An aspartate in a short loop between two helices sits at the heart of this site, flanked by alanines on one side and larger hydrophobic residues on the other. It belongs to our target, a MazG nucleotide pyrophosphohydrolase family protein from Rhizobiaceae.

Target sequence: MSTISLRDLAAPECEALLEKLALTLERNADWAATEGDDELEALMRVVGSGILSVAHDLAAADIFLVEDVAARAVSLITTFHVKYPHYPIGPNLH

The starting binder is an antibody Fv: VH: EVQLVQSGAEVKKPGESLKISCKGSGYSLIRSSIGWVRQMPGKGLEWMGIINPFFSFQRYSPSFQGQVTISADKSITTAYLQWSSLKASDTAMYYCARLLNNREEVEGHWGQGTLVTVSS VL: DIVMTQTPLSSPVTLGQPASISCRSSQSLVTKKGKTYLYWLQQRPGQPPRLLIYEASKRYSGVPDRFSGSGAGTDFTLKISRVEAEDVGVYYCMQGMELPLTFGGGTKVEIK

The two are predicted to dock like this:
């Protein structure tokens, strides 16, 4: 899902999107750990758990801050998929 | 009730350092970013930058990048504006403000201003 | 950067008469869903700025209804239906669409 139009989302929709990004980061961190990629694992896990802990309040924060956080999450997800192209993209398949 | 209280007026000489403050109350640290605005004598308003104390998120106007330091102490809900070496051209009124609209409500709160005078 | 152009520079007005202030942006301030990131501020003599209007036309809490905003896209207007002595000051438009935030040059409203 593209996050380009975050400023047009209502707060509950924005919160749900932030949570989805964070859970994706944590799932990808688990996979990076299985590959022995400790640096990428740690980074994705710190960002993912950080977003989850504050997603409700973050969704109501100023738009520039929210967009910055979302962009960083998407960048990490993109980095992961470039490095591990065989790992499924999209919703949790478990 | 949201309040932004700034530190008092300063009279300085060129080359001196300075750190002025903006203390907020009555709001969530996570929800609020603090912006800094300069108004030179008899001139309009200029946005300098923004910081969110909780996230250490910050952005500078290109005109002020490298000229000042914006920082914060989230434990006391305070934002700072700092110069390492003041110039006479830094003489101005400096405001902090919570003006950015989020998705729920706009915040339109301004500090009282801090007058900085830099002269020899 | 979005350039904000404000006219007139000065608006002397007879007490009780209307005032009208124009602001033009170099880029659209409206999102695809119709939200407008245009603000009007008032700065009375010796005071900090205060918010009057947000989203181009919505009055902020405590702002008298003689203040109204209108416009869309890139052309915006602030009107004061009947100027009172307390309305003397400088008025600024501001865009919140992108960083850096930018202001119009200001319009001084004064009683003649």
């Amino acid at each position: 899902m593209s996050t380009i139009s975050l400023r047009d989302l209502a707060a509950p929709e924005c919160e749900a999107l932030l949570e989805k990004l964070a859970l994706t980061l944590e799932r990808n961190a688990d996979w990076a750990a299985t590959e022995g990629d400790d640096e990428l694992e740690a980074l994705m896990r710190v960002v993912g758990s950080g977003i989850l802990s504050v997603a409700h309040d973050l969704a109501a924060a100023d738009i520039f801050l929210v967009e910055d956080v979302a962009a960083r999450a998407v960048s990490l997800i993109t980095t992961f998929h470039v490095k591990y192209p065989h790992y499924p993209i999209g919703p949790n398949l478990h | 009730e949201v309040q932004l209280v700034q530190s008092g007026a300063e009279v300085k000489k060129p080359g001196e350092s300075l750190k002025i403050s903006c203390k907020g109350s009555g709001y969530s640290l996570i929800r609020s970013s603090i912006g800094w605005v300069r108004q030179m004598p008899g001139k309009g308003l200029e946005w300098m930058g923004i910081i969110n104390p909780f996230f250490s998120f910050q952005r500078y106007s290109p005109s002020f990048q490298g000229q000042v330091t914006i920082s914060a102490d989230k434990s006391i809900t305070t934002a700072y504006l700092q110069w390492s070496s003041l110039k006479a051209s830094d003489t101005a009124m400096y405001y902090c403000a919570r003006l950015l609209n989020n998705r729920e409500e706009v915040e339109g709160h301004w500090g009282q201003g801090t007058l900085v005078t830099v002269s020899s | 950067d979005i350039v904000m152009t404000q006219t007139p520079l000065s608006s002397p007005v007879t007490l009780g008469q209307p005032a009208s202030i124009s602001c033009r942006s170099s880029q659209s301030l409206v999102t695809k869903k119709g939200k407008t990131y245009l603000y009007w501020l008032q700065q009375r003599p010796g005071q900090p700025p205060r918010l009057l209007i947000y989203e181009a036309s919505k009055r902020y809490s405590g702002v008298p209804d003689r203040f109204s905003g209108s416009g869309a896209g890139t052309d915006f207007t602030l009107k004061i239906s009947r100027v009172e002595a307390e309305d003397v000051g400088v008025y600024y438009c501001m865009q919140g669409m992108e960083l850096p935030l930018t202001f119009g040059g200001g319009t001084k409203v004064e009683i003649k």

Numbering runs sequentially along each chain, without an antibody numbering scheme. All structures and binding effects here come from computation, not experiment.

That central aspartate, target Asp62, meets heavy-chain Ser33 and Leu100. In CDR-H2, heavy-chain Phe55 covers target Val54, Leu58 and Leu65, while heavy-chain Arg59 forms a salt bridge with target Asp68. The light chain reaches target Arg7, Asp8 and Phe64. Each variant is built on and compared with the template, meaning the best design so far.

Light-chain K33R+L101W is predicted to weaken binding sharply. In the template, light-chain Lys33 lies against target Asp8 and light-chain Leu101 against target Phe64. Tryptophan may be too bulky beside that ring, but the variant cannot be placed reliably, so crowding is only a guess.

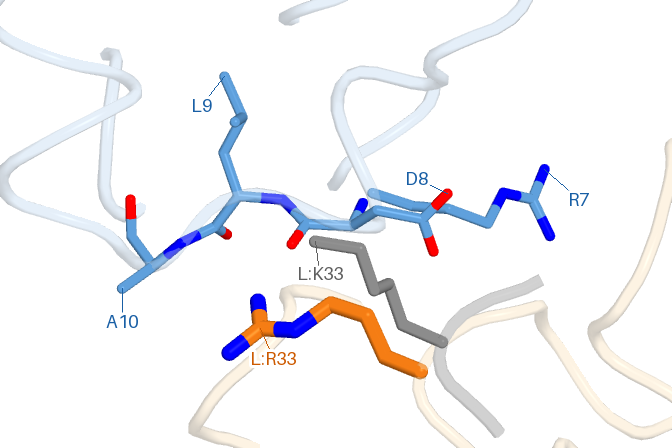
Light-chain K33R near target Arg7 and Asp8, with the old side chain in gray, the new one in orange and target residues in blue. These views use one predicted model apiece and draw its polar contacts as dashes; the text goes by what most predictions agree on, which may be fewer bonds.

Heavy-chain R103L with light-chain T31K+L101Y is also predicted to weaken binding greatly. The substitutions remove the heavy-chain arginine that hydrogen-bonds to the backbone of target Ala59 and the light-chain threonine that bonds to target Asp8. They also put another aromatic at light-chain 101. No trustworthy complex emerges to separate these possible causes.

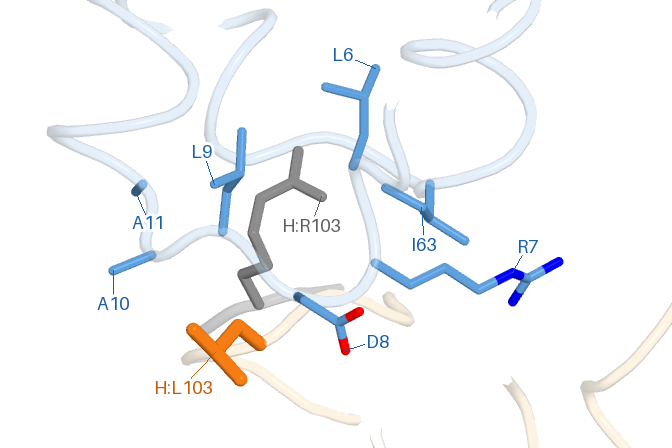
Heavy-chain R103L beside target Leu9, Ala10 and Ala11.

Predicted binding weakens with heavy-chain F57K+R59I. Heavy-chain Phe57 normally rests on target Phe64, Leu65 and Asp68. The new binding geometry is uncertain, but isoleucine cannot replace the arginine's salt bridge to target Asp68, a plausible cost.

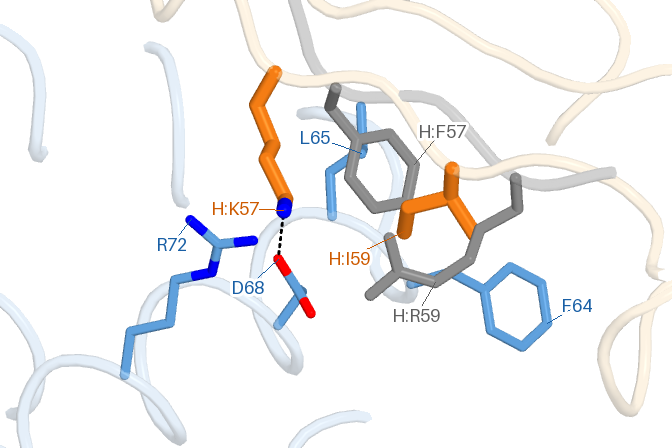
Heavy-chain F57K+R59I with target Phe64, Leu65 and Asp68.

Heavy-chain F55L+F57L is predicted to weaken binding. Heavy-chain Leu55 keeps target Val54 and Leu58 but no longer reaches Leu65, and heavy-chain Leu57 only grazes the surface. Shrinking both rings together seems to leave this hydrophobic patch poorly covered.

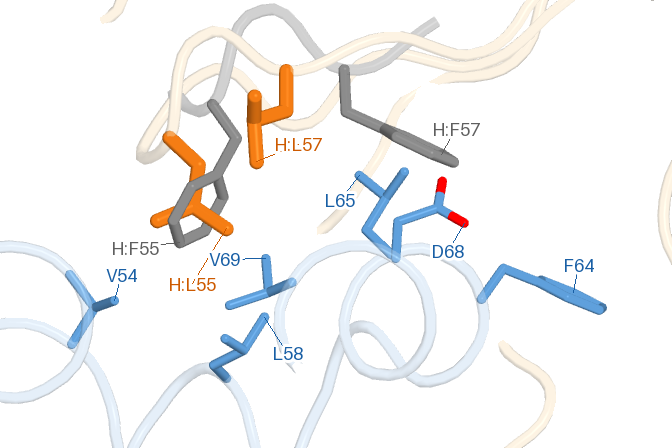
Heavy-chain F55L+F57L over target Val54, Leu58 and Leu65.

Heavy-chain F54Y+G108L is predicted to strengthen binding and becomes the template. Heavy-chain Tyr54 settles against target Val54, where phenylalanine made no lasting contact, and heavy-chain Arg31 gains hydrogen bonds to the backbone of target Ala60 and Asp62. Heavy-chain Phe57 trades target Phe64 and Leu65 for Val69. Heavy-chain 108 has no steady contact either way, so tyrosine is the likelier contributor, though it is not tested alone.

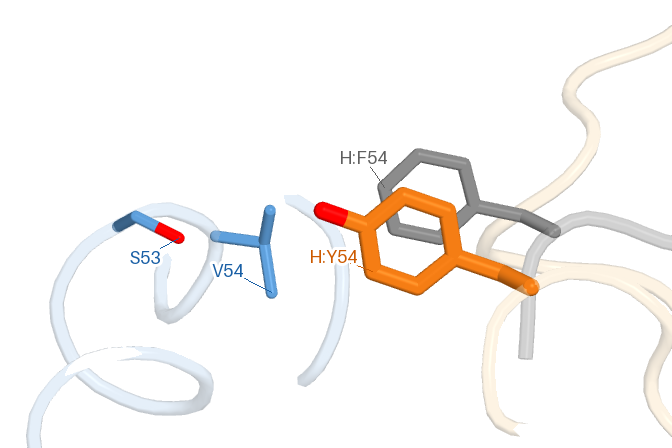
Heavy-chain F54Y beside target Ser53 and Val54.

With light-chain K33R+Y37D, binding is expected to weaken. The arginine meets target Asp8 much as lysine did, but the aspartate gives up the tyrosine's packing against target Arg7 and Ile63. A short acid apparently cannot stand in for a broad ring, even near a positive charge.

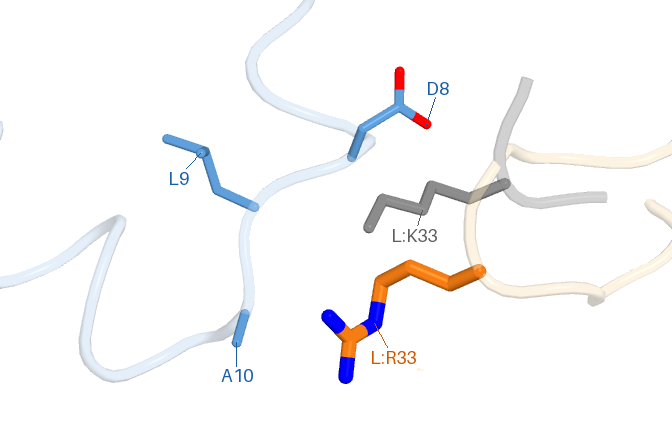
Light-chain K33R next to target Asp8, Leu9 and Ala10.

Heavy-chain N101R+R103P weakens predicted binding. The backbone of heavy-chain Asn101 hydrogen-bonds to target Asp62 and Ile63, whereas its replacement bonds to target Ala60. Proline touches target Ala11 but loses the bond to the backbone of target Asp8. Together, the substitutions appear to disturb how CDR-H3 lines up with the central loop.

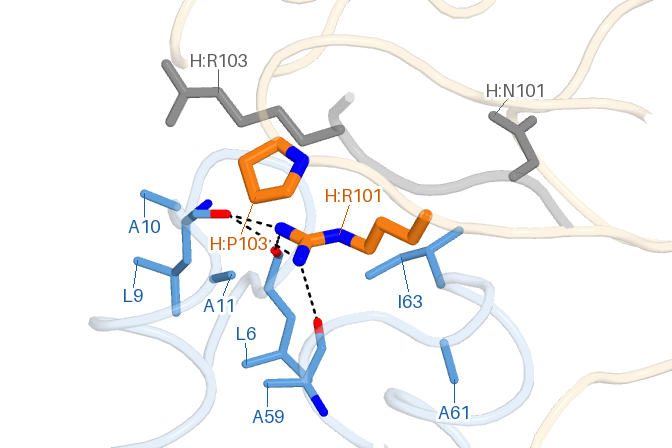
Heavy-chain N101R+R103P among target Ala11, Ala61 and Ile63.

Heavy-chain S32D+F57Q with light-chain M97L leaves predicted binding essentially unchanged, and the template stays. Heavy-chain 32 still makes no steady contact, and glutamine gives up the ring's packing on target Asp68, Val69 and Arg72. Light-chain 97 holds target Arg7 through its own backbone, which may explain why a different side chain is tolerated.

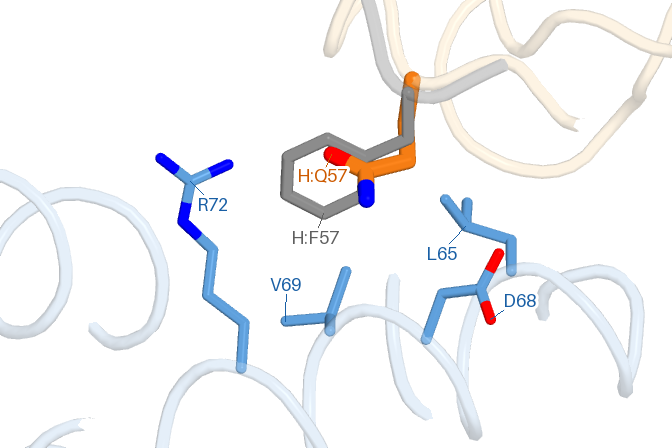
Heavy-chain F57Q facing target Asp68, Val69 and Arg72.

Heavy-chain I30G+F57N is predicted to weaken binding. Heavy-chain Ile30 sits against target Val54 and Asp57, and glycine has no side chain to fill that space. Neighboring heavy-chain Arg31 loses packing too. Asparagine makes only faint contact, as glutamine did at the same position, so suspicion falls mainly on the glycine.

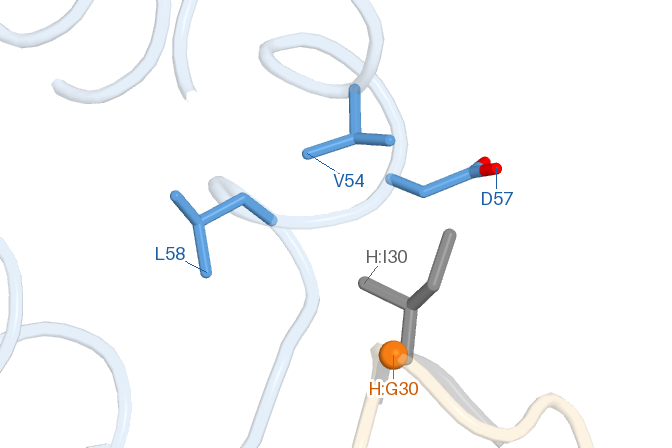
Heavy-chain I30G near target Val54, Asp57 and Leu58.

Predicted binding strengthens with heavy-chain F57L+N101I, and both substitutions are carried forward. Isoleucine preserves the backbone hydrogen bonds to target Asp62 and Ile63, while new bonds link heavy-chain Asn102 to target Ala61 and light-chain Gly96 to target Arg7. Its branched side chain may steady CDR-H3. Heavy-chain Leu57 merely brushes the target, and its acceptance here suggests that F55L was the costly half of the earlier leucine pair.

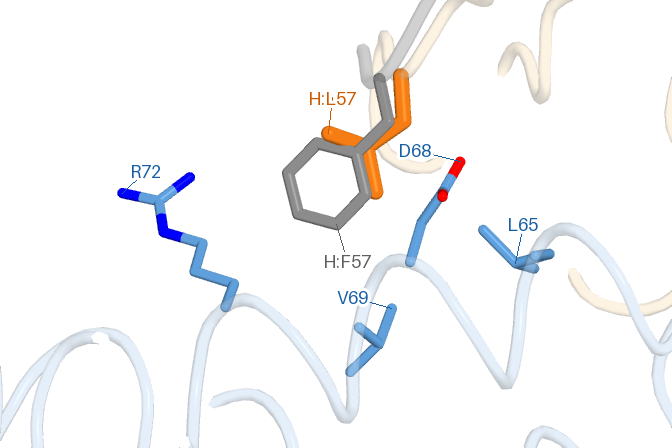
Heavy-chain F57L alongside target Leu65, Asp68 and Val69.

Heavy-chain I30Y+F55W+L57V is expected to weaken binding. Tryptophan covers the same patch as phenylalanine, and valine gains packing on target Leu65 and Asp68. However, heavy-chain Tyr30 lacks the isoleucine's close fit against target Val54 and Asp57, and heavy-chain Tyr54 also loses target Val54. The larger rings may get in each other's way.

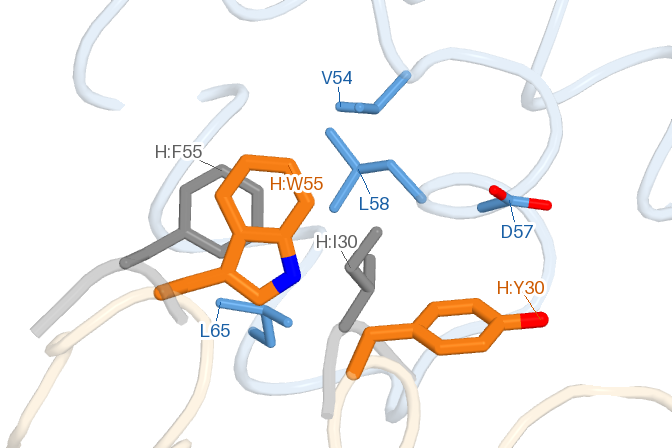
Heavy-chain I30Y+F55W around target Val54, Asp57, Leu58 and Leu65.

Heavy-chain Y54W+L100F+R103K greatly weakens computed binding. Tryptophan scarcely reaches target Val54, phenylalanine keeps the leucine's contacts with target Ala61 and Asp62, and lysine shifts from target Asp8 toward Leu9. Heavy-chain Asn102 loses its bond to target Ala61. These modest changes do not fully explain so large a drop.

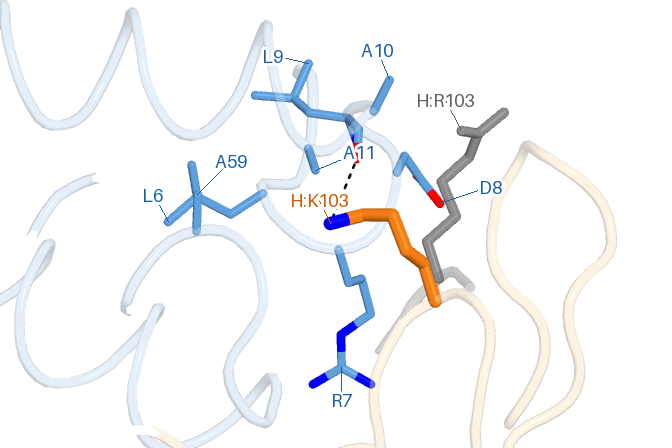
Heavy-chain R103K by target Asp8, Leu9 and Ala10.

Combining heavy-chain L100F with light-chain K32E+Y37M is predicted to weaken binding. Glutamate puts a negative charge near target Asp8, probably repelling it, and methionine retains little of the tyrosine's contact with target Arg7. As in the previous variant carrying heavy-chain Phe100, the bond from heavy-chain Asn102 to target Ala61 disappears, hinting that the ring displaces its neighbor.

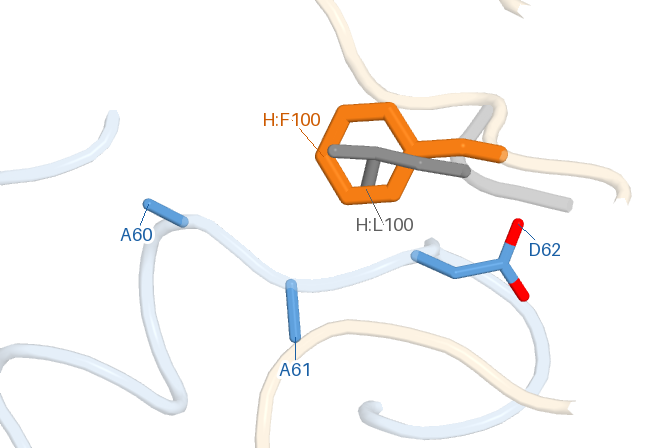
Heavy-chain L100F at target Ala60, Ala61 and Asp62.

For heavy-chain Y54M+N102Y with light-chain E98Y, the prediction is much weaker binding. In the template, heavy-chain Tyr54 contacts target Val54, heavy-chain Asn102 bonds to the backbone of target Ala60 and Ala61, and light-chain Glu98 skims target Phe64. Tyrosine may not fit the small asparagine's place, although there is no dependable structure to check.

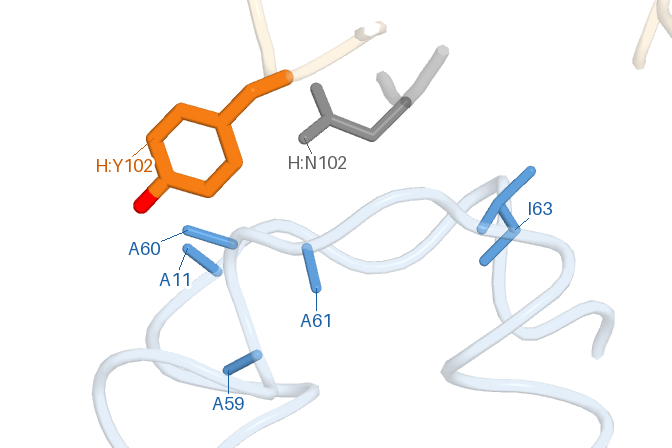
Heavy-chain N102Y near target Ala60 and Ala61, with the variant overlaid on the template's pose.

Heavy-chain R31H with light-chain E98L is predicted to weaken binding severely. Heavy-chain Arg31 stretches along target Asp57, Ala60 and Ala61 and hydrogen-bonds to the target backbone. Histidine, shorter and mostly neutral, probably suits this acidic region less well. But the variant's placement is unresolved, and like the preceding one it removes light-chain Glu98, which could also matter.

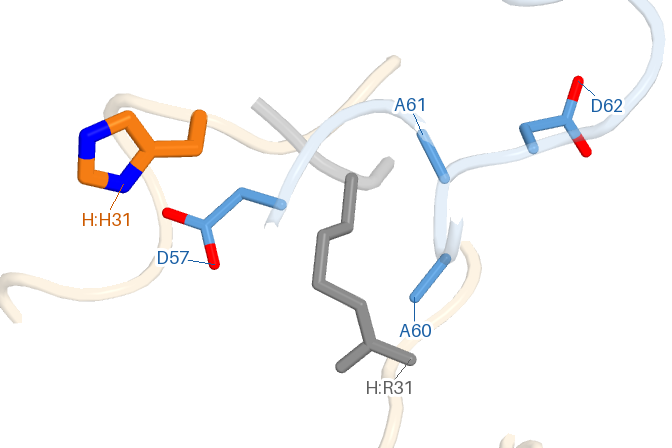
Heavy-chain R31H near target Asp57, Ala60 and Asp62, with the variant overlaid on the template's pose.

Heavy-chain S28N+L29K+L99I strengthens predicted binding, giving a new template. The new side chains do little directly: asparagine grazes target Asp57, lysine has no steady contact, and isoleucine touches target Asp62 less than leucine did. The benefit may be indirect. Heavy-chain Arg31 exchanges its hydrogen bond to target Ala60 for a salt bridge with target Asp57, and heavy-chain Arg103 bonds to the backbone of target Asp8.

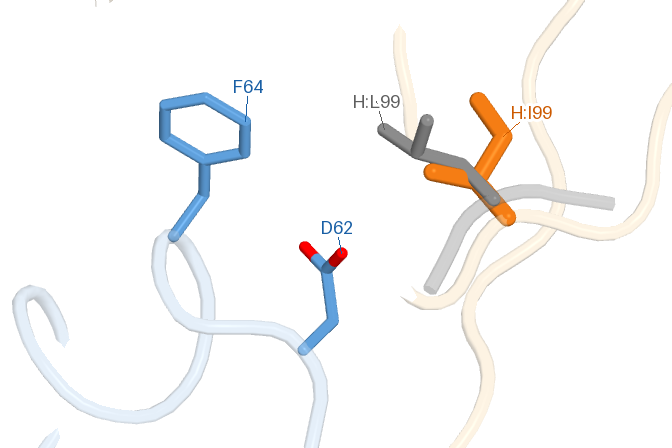
Heavy-chain L99I beside target Asp62 and Phe64.

Heavy-chain N28D+Y54R is predicted to weaken binding. The new aspartate sits close to target Asp57, whose salt bridge with heavy-chain Arg31 disappears, and the new arginine makes only glancing contact with target Val54. Both charge repulsion and the loss of the tyrosine's packing could contribute.

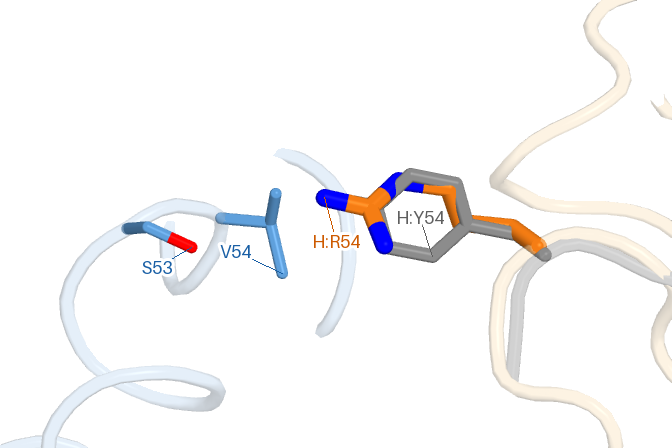
Heavy-chain Y54R next to target Ser53 and Val54.

The best design overall carries heavy-chain S28N+L29K+F54Y+F57L+L99I+N101I+G108L and the original light chain. It is predicted to bind far more strongly than the starting antibody, with moderate confidence in the modelled interface.

Final sequence: VH: EVQLVQSGAEVKKPGESLKISCKGSGYNKIRSSIGWVRQMPGKGLEWMGIINPYFSLQRYSPSFQGQVTISADKSITTAYLQWSSLKASDTAMYYCARILINREEVELHWGQGTLVTVSS VL: DIVMTQTPLSSPVTLGQPASISCRSSQSLVTKKGKTYLYWLQQRPGQPPRLLIYEASKRYSGVPDRFSGSGAGTDFTLKISRVEAEDVGVYYCMQGMELPLTFGGGTKVEIK

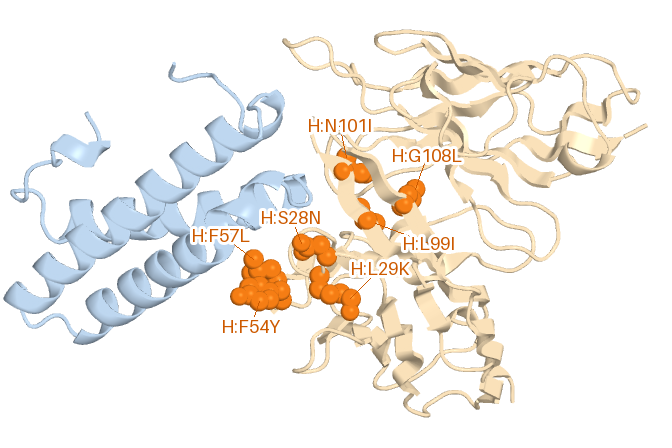
The whole final complex, with the target in pale blue, the binder in pale orange and side chains that differ from the start as orange spheres.

So what does this target want? Because substitutions come in groups, preferences at single positions are inferences. Around the central loop, from target Ala60 to Ile63, the predictions favor a close fit rich in backbone hydrogen bonds, supplied by heavy-chain Leu100, Ile101 and the small, polar Asn102. On the hydrophobic patch of target Val54, Leu58 and Leu65, they favor branched heavy-chain Ile30 with aromatic Tyr54 and Phe55. Heavy-chain 57 does not need a ring.

The target's acids are best met by positive or polar partners: heavy-chain Arg31 for target Asp57, heavy-chain Arg59 for target Asp68, and heavy-chain Arg103 with light-chain Thr31 and Lys33 around target Asp8. Target Arg7 is held by the ring of light-chain Tyr37 and the backbone of light-chain Gly96 and Met97, while light-chain Leu99 and Leu101 cover target Phe64.

The predictions argue against placing acids near target Asp8 or Asp57, stripping out the arginines at the interface, or putting bulky aromatics at heavy-chain 30, 100 and 102 or light-chain 101, where smaller side chains already fit.